Nanobody replacements against a death-on-curing family toxin

The surface this nanobody covers spans a helix near the target's N terminus, a second helix from mid-chain, and neighbouring strands and loops. The target is a death-on-curing family toxin from an alphaproteobacterial type II toxin-antitoxin system.

Target sequence: MTRPKWLPEWLVYEVHEDQIAEHGGAAGVRDAGLLDSALARPLNAFAYGVEDIFDLAALYAAGVVKNHPFVDGNKRTGFILSELFLNANGWSLDAADDDVIASVLLLAGGEWDEQNYAAWLRENASRTAA

Starting nanobody: DVQLVESGGGSVQAGGSLRLSCAASGRRVGRFGRAWFRQAPGKEREFVVAILTVFDNTSYADSVKGRFTISVDNAKDTVYLQMNSLKPEDTAVYYCAAGLGWSNNPSGRAYWGLGTQVTVSS

Backbone model:
């Protein structure tokens, strides 16, 4: 069947630490409950019948970007989680850096919901060969 | 601070083989995605192969499938590209890249090596 490859929790922390090391800011979890809630969103959606890989990837990004569970780096971390989820499930995200920045800012500012972000992911992704 | 160093380039006749190496050093986090790209003179840089080491996912460009194989030596923090049945069209500077994930067009989200020249003669 087409069960998604989920991001393990340890990977989420590694991504956050990497983004702080590369770009600065304060490391750490600001709210563990909001982090748990953010990471549960794609799994819960799948349990209720959402199987589209782009819809699920968007939930990874939106959960972290909107819940703000880390002290800093939530936008960058959220984006990278959506990209890693796509990578794990057979997709490459081929967007220019400026378009990535714009899309994440729209999501963070509330001008885009998860469905808008998923559509953007879908338009900028291509299948990877096995 | 991630530094990548390619080696193993050179000249071979068509049909020959080469093995490229990409050794990584510095910060270990941020190297879950490893890739090879290449750029021929007058052409844009193109994707060759990538691996997402967390999931052992690999993806090859259609032009190299069946001829090229990526592998990873985690103990040495090194990825290899075994290139068999080489064609003149494979002539290019080969760059390795590393990042948290990978993209066919990673832009400024990846660390890059300086490149190693591969030349395949007819």
């Amino acid at each position: 069947m087409t069960r998604p490859k989920w991001l393990p929790e340890w990977l989420v922390y590694e991504v956050h630490e990497d983004q702080i090391a590369e770009h600065g800011g304060a490391a750490g979890v600001r709210d563990a409950g909001l982090l748990d809630s953010a990471l549960a969103r794609p799994l819960n959606a799948f349990a209720y019948g959402v199987e589209d890989i782009f819809d699920l990837a968007a939930l990874y990004a939106a959960g972290v970007v909107k819940n703000h569970p880390f002290v800093d780096g939530n936008k960058r971390t959220g984006f990278i989680l959506s990209e890693l989820f796509l990578n794990a499930n057979g997709w490459s995200l081929d967007a220019a850096d400026d378009d990535v920045i714009a899309s994440v800012l729209l999501l963070a500012g509330g001008e885009w919901d998860e469905q808008n972000y998923a559509a953007w992911l879908r338009e900028n992704a291509s299948r990877t060969a096995a | 601070d991630v530094q990548l160093v390619e080696s193993g380039g050179g000249s071979v006749q068509a049909g020959g083989s080469l093995r490229l190496s990409c050794a990584a050093s510095g910060r270990r986090v941020g190297r879950f995605g490893r890739a090879w790209f290449r750029q021929a003179p007058g052409k844009e840089r193109e994707f060759v192969v990538a691996i997402l080491t967390v999931f052992d996912n690999t993806s090859y460009a259609d032009s190299v499938k069946g001829r090229f194989t990526i592998s990873v030596d985690n103990a040495k923090d090194t990825v290899y590209l075994q290139m068999n049945s080489l064609k003149p069209e494979d002539t290019a500077v080969y760059y390795c890249a590393a990042g948290l994930g990978w993209s066919n067009n990673p832009s400024g989200r990846a660390y890059w090596g300086l490149g190693t020249q591969v030349t395949v003669s007819s």

All structures and outcomes here are computed, and none has been tested by experiment. Numbering is sequential along each chain, with no antibody scheme. Each trial alters the best design so far, called the reference.

Trial 1 makes G101A in CDR3, where glycine only grazes the target's Leu84 and Asn87. With it applied, predicted binding is enhanced, and this becomes the reference. Ala101 rests against target Glu83 and Leu84, and binder Leu52 also reaches Leu84. The added methyl probably fills a small gap.

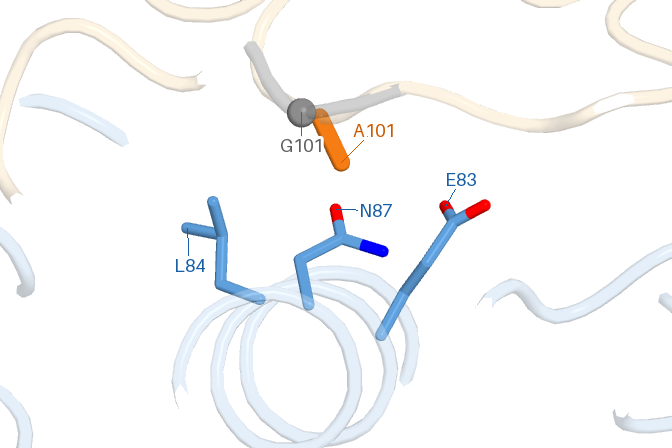
G101A near Glu83, Leu84 and Asn87, with old side chain gray, new orange and target residues blue. Here and below, any dashes link polar atoms that lie close in one sampled model; the description keeps to bonds found in a majority of the models.

Trial 2, R27S, replaces a CDR1 arginine that forms salt bridges with target Asp18 and Glu22 and touches Ala21. The mutant is expected to bind less avidly than the reference. Serine scarcely reaches either acid, suggesting that length and positive charge matter here.

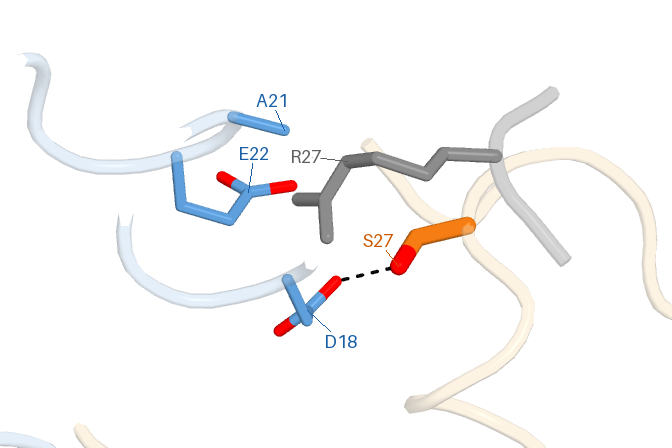
R27S beside target Asp18, Ala21 and Glu22.

Trial 3 makes S59Y in CDR2, where serine brushes target Thr128 and Ala129. Modelled binding is flat against the reference. Tyrosine lies against Thr128 and hydrogen-bonds to the target's Asn87 backbone, but binder Leu52 loses target Leu84, perhaps offsetting the gain. Ties are not carried forward.

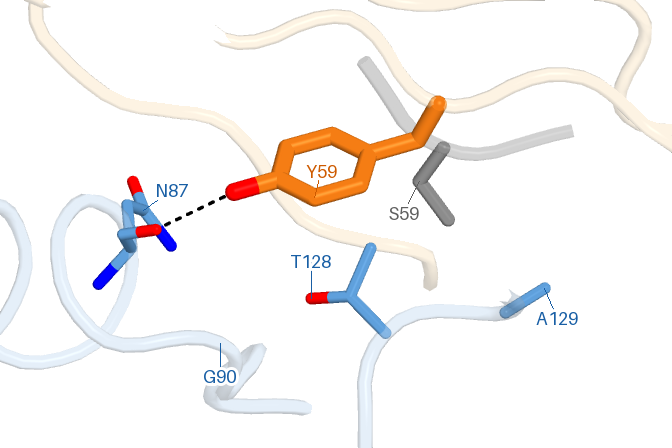
S59Y beside target Asn87, Thr128 and Ala129.

Trial 4, G30P, replaces a CDR1 glycine in faint contact with target Asp18. The computed verdict is inconsequential. Proline settles against Asp18, apparently fitting without adding much.

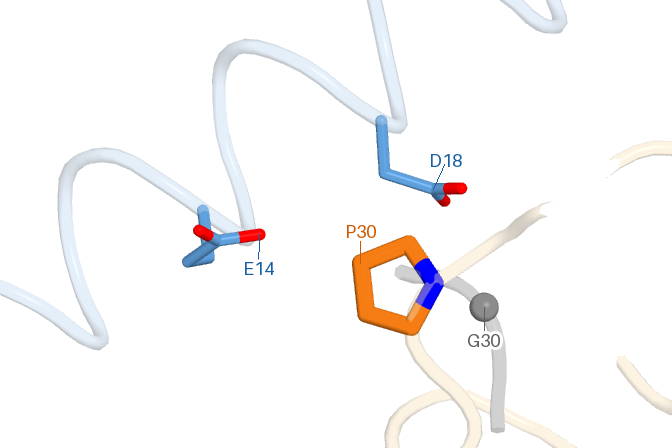
G30P beside target Glu14 and Asp18.

Trial 5 is S103D+G108S. Binder Ser103 hydrogen-bonds to target Asp94 and the Leu93 backbone, while the Gly108 backbone bonds to target Asp97. Predicted binding is far worse than the reference's, and no reliable pose emerges. Repulsion between the new aspartate and Asp94 is plausible, though neither replacement is tested alone.

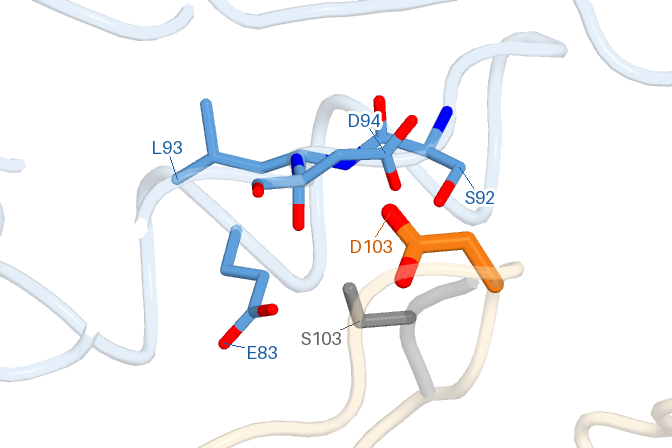
S103D, overlaid on the earlier pose, near target Ser92, Leu93 and Asp94.

Trial 6 makes L52D+F55I in CDR2. Leu52 touches target Leu84 and Asn87, and Phe55 touches target Leu7, Pro8, Leu11 and Ala88. With both applied, predicted binding is greatly reduced. The nanobody cannot be placed with confidence. Burying a charge against this largely nonpolar patch may be costly, but the isoleucine could contribute too.

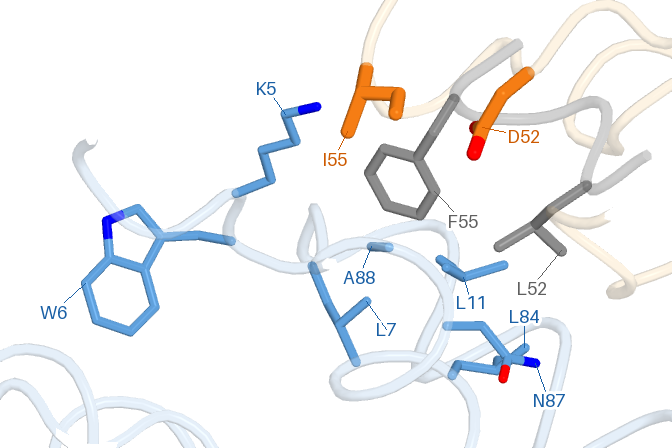
L52D+F55I near target Leu7, Leu11, Leu84 and Asn87.

Trial 7 makes N104R+N105R in CDR3. Both asparagines touch and hydrogen-bond to target Asp94, and the Asn104 backbone also bonds to target Ser92. The mutant is expected to bind far more avidly and becomes the reference. Arg104 keeps the backbone bonds to Ser92 and Asp94 and leans on Ser92, while Arg105 lies along target Asp94, Ala95 and Ala96. Broader packing and positive charge near an acidic stretch may both help, although neither arginine shows a salt bridge and their separate shares are unknown.

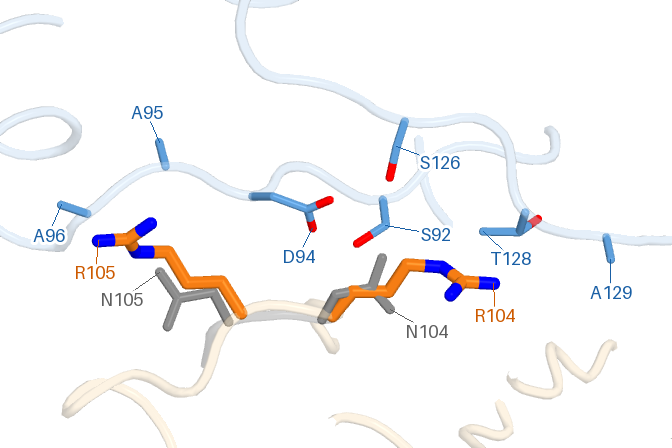
N104R+N105R beside target Ser92, Asp94, Ala95 and Ala96.

Trial 8, R105I+S107I, replaces that Arg105, lying along target Asp94 to Ala96, and a serine that grazes target Asp97. Modelled binding is sharply down against the reference. Neither isoleucine holds a steady contact, and binder Arg27 loses its bridge to target Glu22. Branched, nonpolar side chains may unsettle this loop, though either could be responsible.

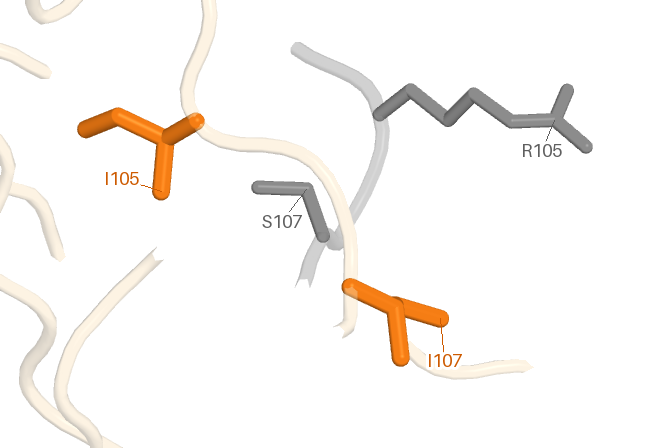
R105I+S107I, with the earlier binder overlaid on the new pose.

Trial 9, S59L, replaces a serine that now rests on target Thr128. The computed verdict is strongly detrimental. Leucine only skims target Asn87, Thr128 and Ala129. Since the larger tyrosine is tolerated in trial 3, losing a hydroxyl seems a likelier cause than bulk alone.

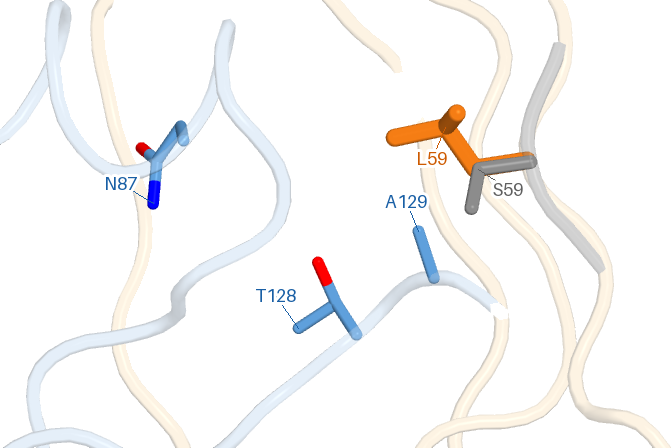
S59L near target Asn87, Thr128 and Ala129, with the earlier binder overlaid on the new pose.

Trial 10, R109N, replaces a CDR3 arginine that lies against target Phe79 and forms salt bridges with Glu83 and Asp97. Predicted binding is far worse than the reference's. Asparagine keeps no stable contact, and binder Gly108 loses its bond to Asp97. A short, neutral side chain presumably cannot span the two acids.

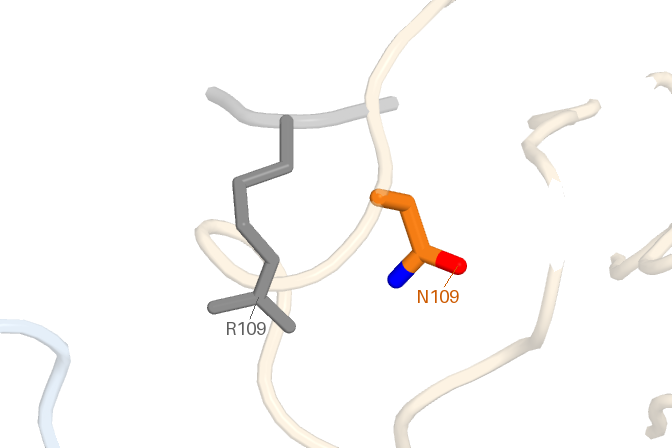
R109N, with the earlier binder overlaid on the new pose.

Trial 11 makes L100K in CDR3, where leucine contacts target Val15, Asp18, Gln19 and Ile80. With it applied, predicted binding is maintained. Lysine gives up Val15 but adds salt bridges to target Asp18 and Glu22, which may just repay the cost of drawing a charge out of water.

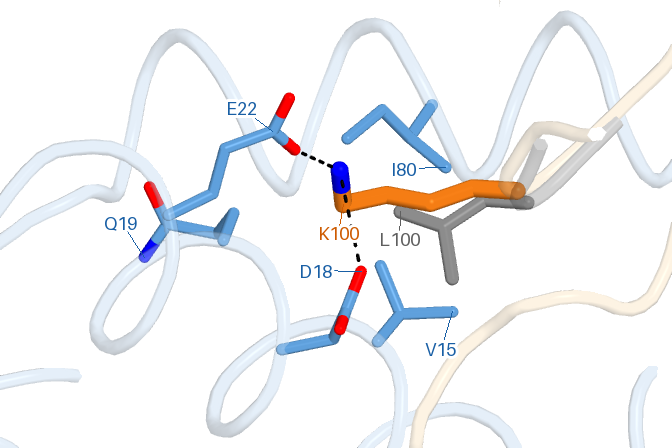
L100K among target Val15, Asp18, Gln19, Glu22 and Ile80.

Trial 12, G30S, returns to the glycine that brushes target Asp18. The mutant is expected to bind much as the reference does. Serine gains a hydrogen bond to target Glu14, probably worth little more than the bonds to water it displaces.

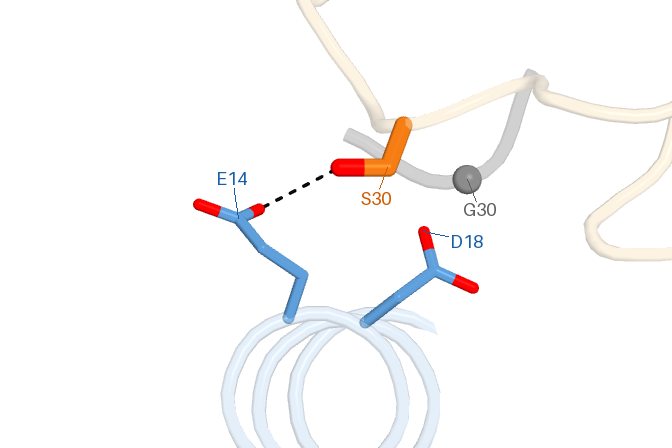
G30S beside target Glu14 and Asp18.

Trial 13, F55L, replaces the CDR2 ring now touching target Lys5, Leu7 and Ala88. Modelled binding is level with the reference. Leucine contacts target Leu7, Leu11 and Ala88, suggesting that this patch accepts nonpolar bulk without needing an aromatic ring.

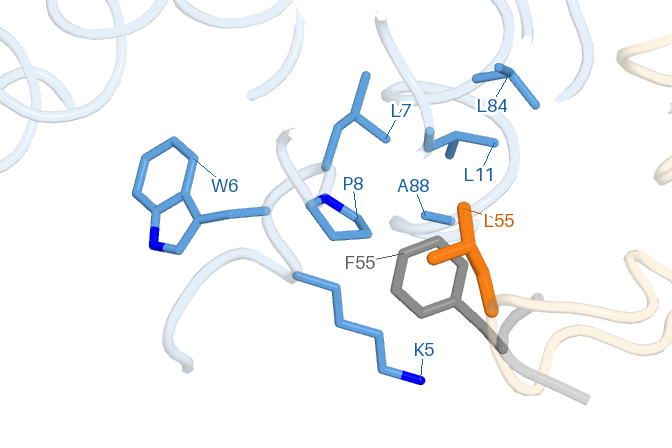
F55L near target Lys5, Leu7, Leu11 and Ala88.

Trial 14, R109K, again replaces the arginine engaging target Phe79, Glu83 and Asp97. The computed verdict is strongly detrimental, with no dependable pose to inspect. Positive charge alone appears insufficient: arginine's flat guanidinium group can donate hydrogen bonds across a wider span than lysine's single amine.

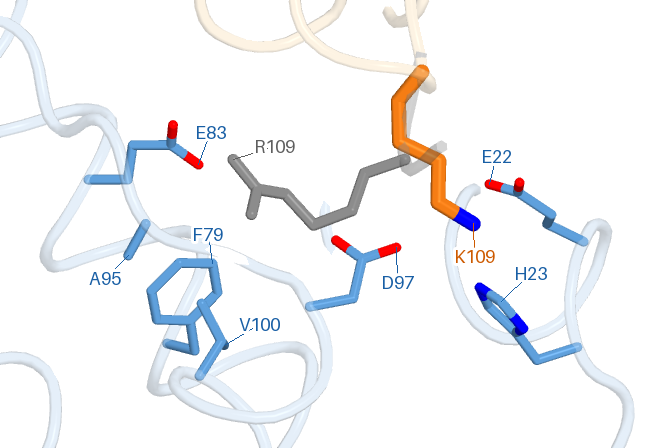
R109K near target Phe79, Glu83 and Asp97.

Trial 15 is V29N+W102N. In CDR1, Val29 touches target Asp18. In CDR3, Trp102 covers target Asn87, Ser92 and Thr128, its backbone bonding to Asn87. Predicted binding is far worse than the reference's. Both asparagines make only glancing contact, and binder Ser103 and Arg104 lose hydrogen bonds to target Asp94. The tryptophan may brace that segment, but its effect is not isolated.

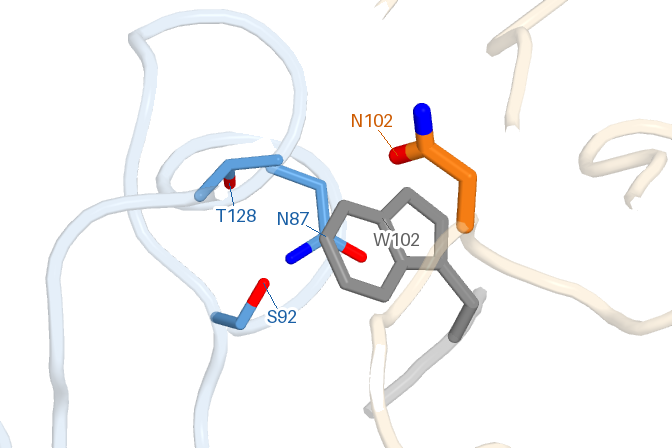
W102N beside target Asn87, Ser92 and Thr128.

Trial 16, V29N+A101F, replaces the valine on target Asp18 and the alanine on target Glu83 and Leu84. With both applied, predicted binding is greatly reduced, and no trustworthy pose results. Phenylalanine probably overfills the gap that suits alanine, yet V29N is shared with trial 15 and could contribute to both losses.

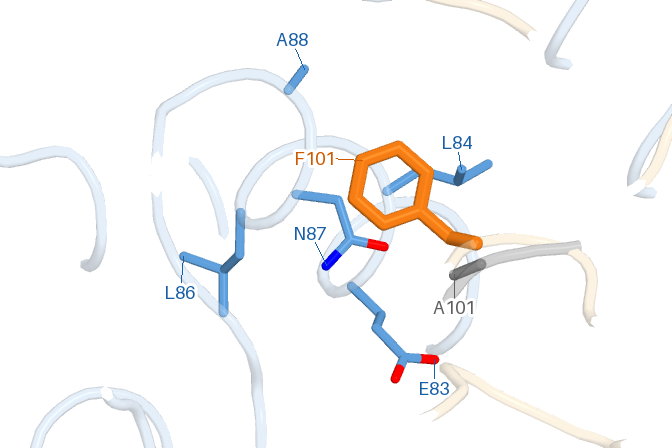
A101F, overlaid on the earlier pose, near target Glu83, Leu84 and Asn87.

Trial 17, R109F, puts a ring in place of the arginine contacting target Phe79, Glu83 and Asp97. Modelled binding is steeply down against the reference. Phenylalanine finds no lasting contact, even with Phe79, probably because it offers the two acids no partner.

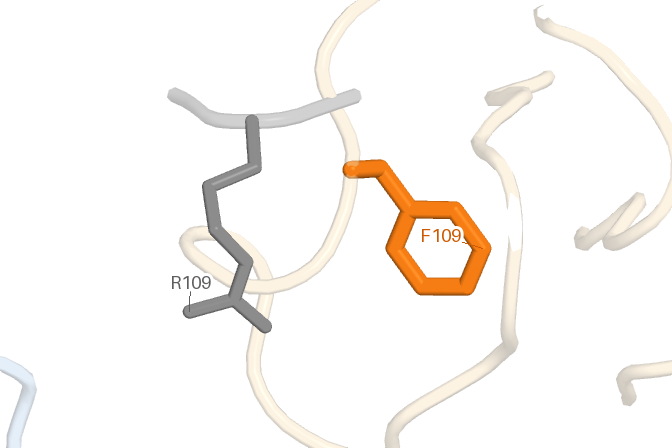
R109F, with the earlier binder overlaid on the new pose.

Trial 18 is S107T+G108K. Binder Ser107 grazes target Asp97, and the Gly108 backbone hydrogen-bonds to it. The mutant is expected to bind about as well as the reference. Both contacts persist, presumably because a backbone bond can survive a change of side chain.

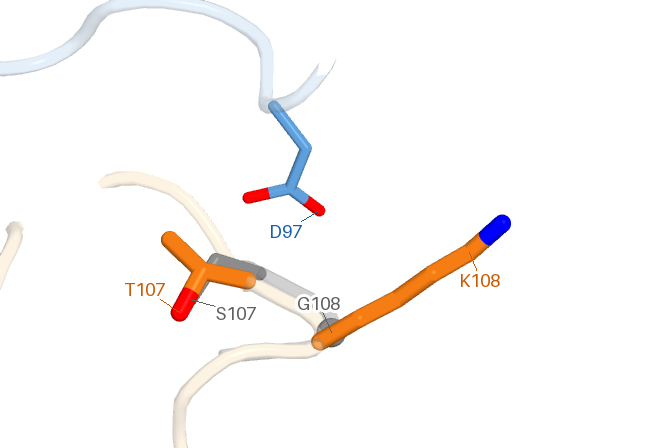
S107T+G108K beside target Asp97.

The best design overall is G101A+N104R+N105R, predicted to bind far better than the start, with a confidently modelled interface.

Final nanobody: DVQLVESGGGSVQAGGSLRLSCAASGRRVGRFGRAWFRQAPGKEREFVVAILTVFDNTSYADSVKGRFTISVDNAKDTVYLQMNSLKPEDTAVYYCAAGLAWSRRPSGRAYWGLGTQVTVSS

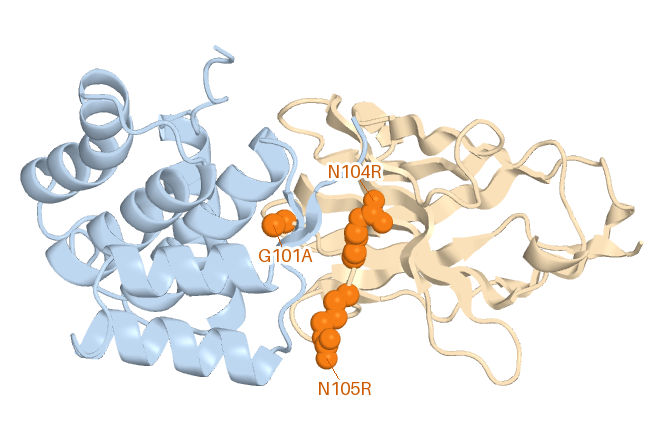
The final complex, with target pale blue, binder pale orange and the G101A+N104R+N105R side chains as orange spheres.

The predictions favor a binder that meets this target's acids with well-placed arginines. Binder Arg109, between target Glu83 and Asp97, accepts none of asparagine, lysine or phenylalanine. Arg27 serves target Asp18 and Glu22, and the Arg104 and Arg105 pair suits the target stretch from Ser92 to Ala96. Between these sites, the models prefer a small alanine at binder position 101 and accept phenylalanine or leucine at 55 and serine or tyrosine at 59, where leucine is best avoided.

Paired replacements argue, less firmly, for keeping binder Val29, Leu52, Trp102 and Ser103, and for avoiding acids at 52 and 103, a large ring at 101 and isoleucines at 105 and 107. At binder positions 30 and 100, extra hydrogen bonds or salt bridges bring no predicted gain, so a new contact does not by itself make a better design.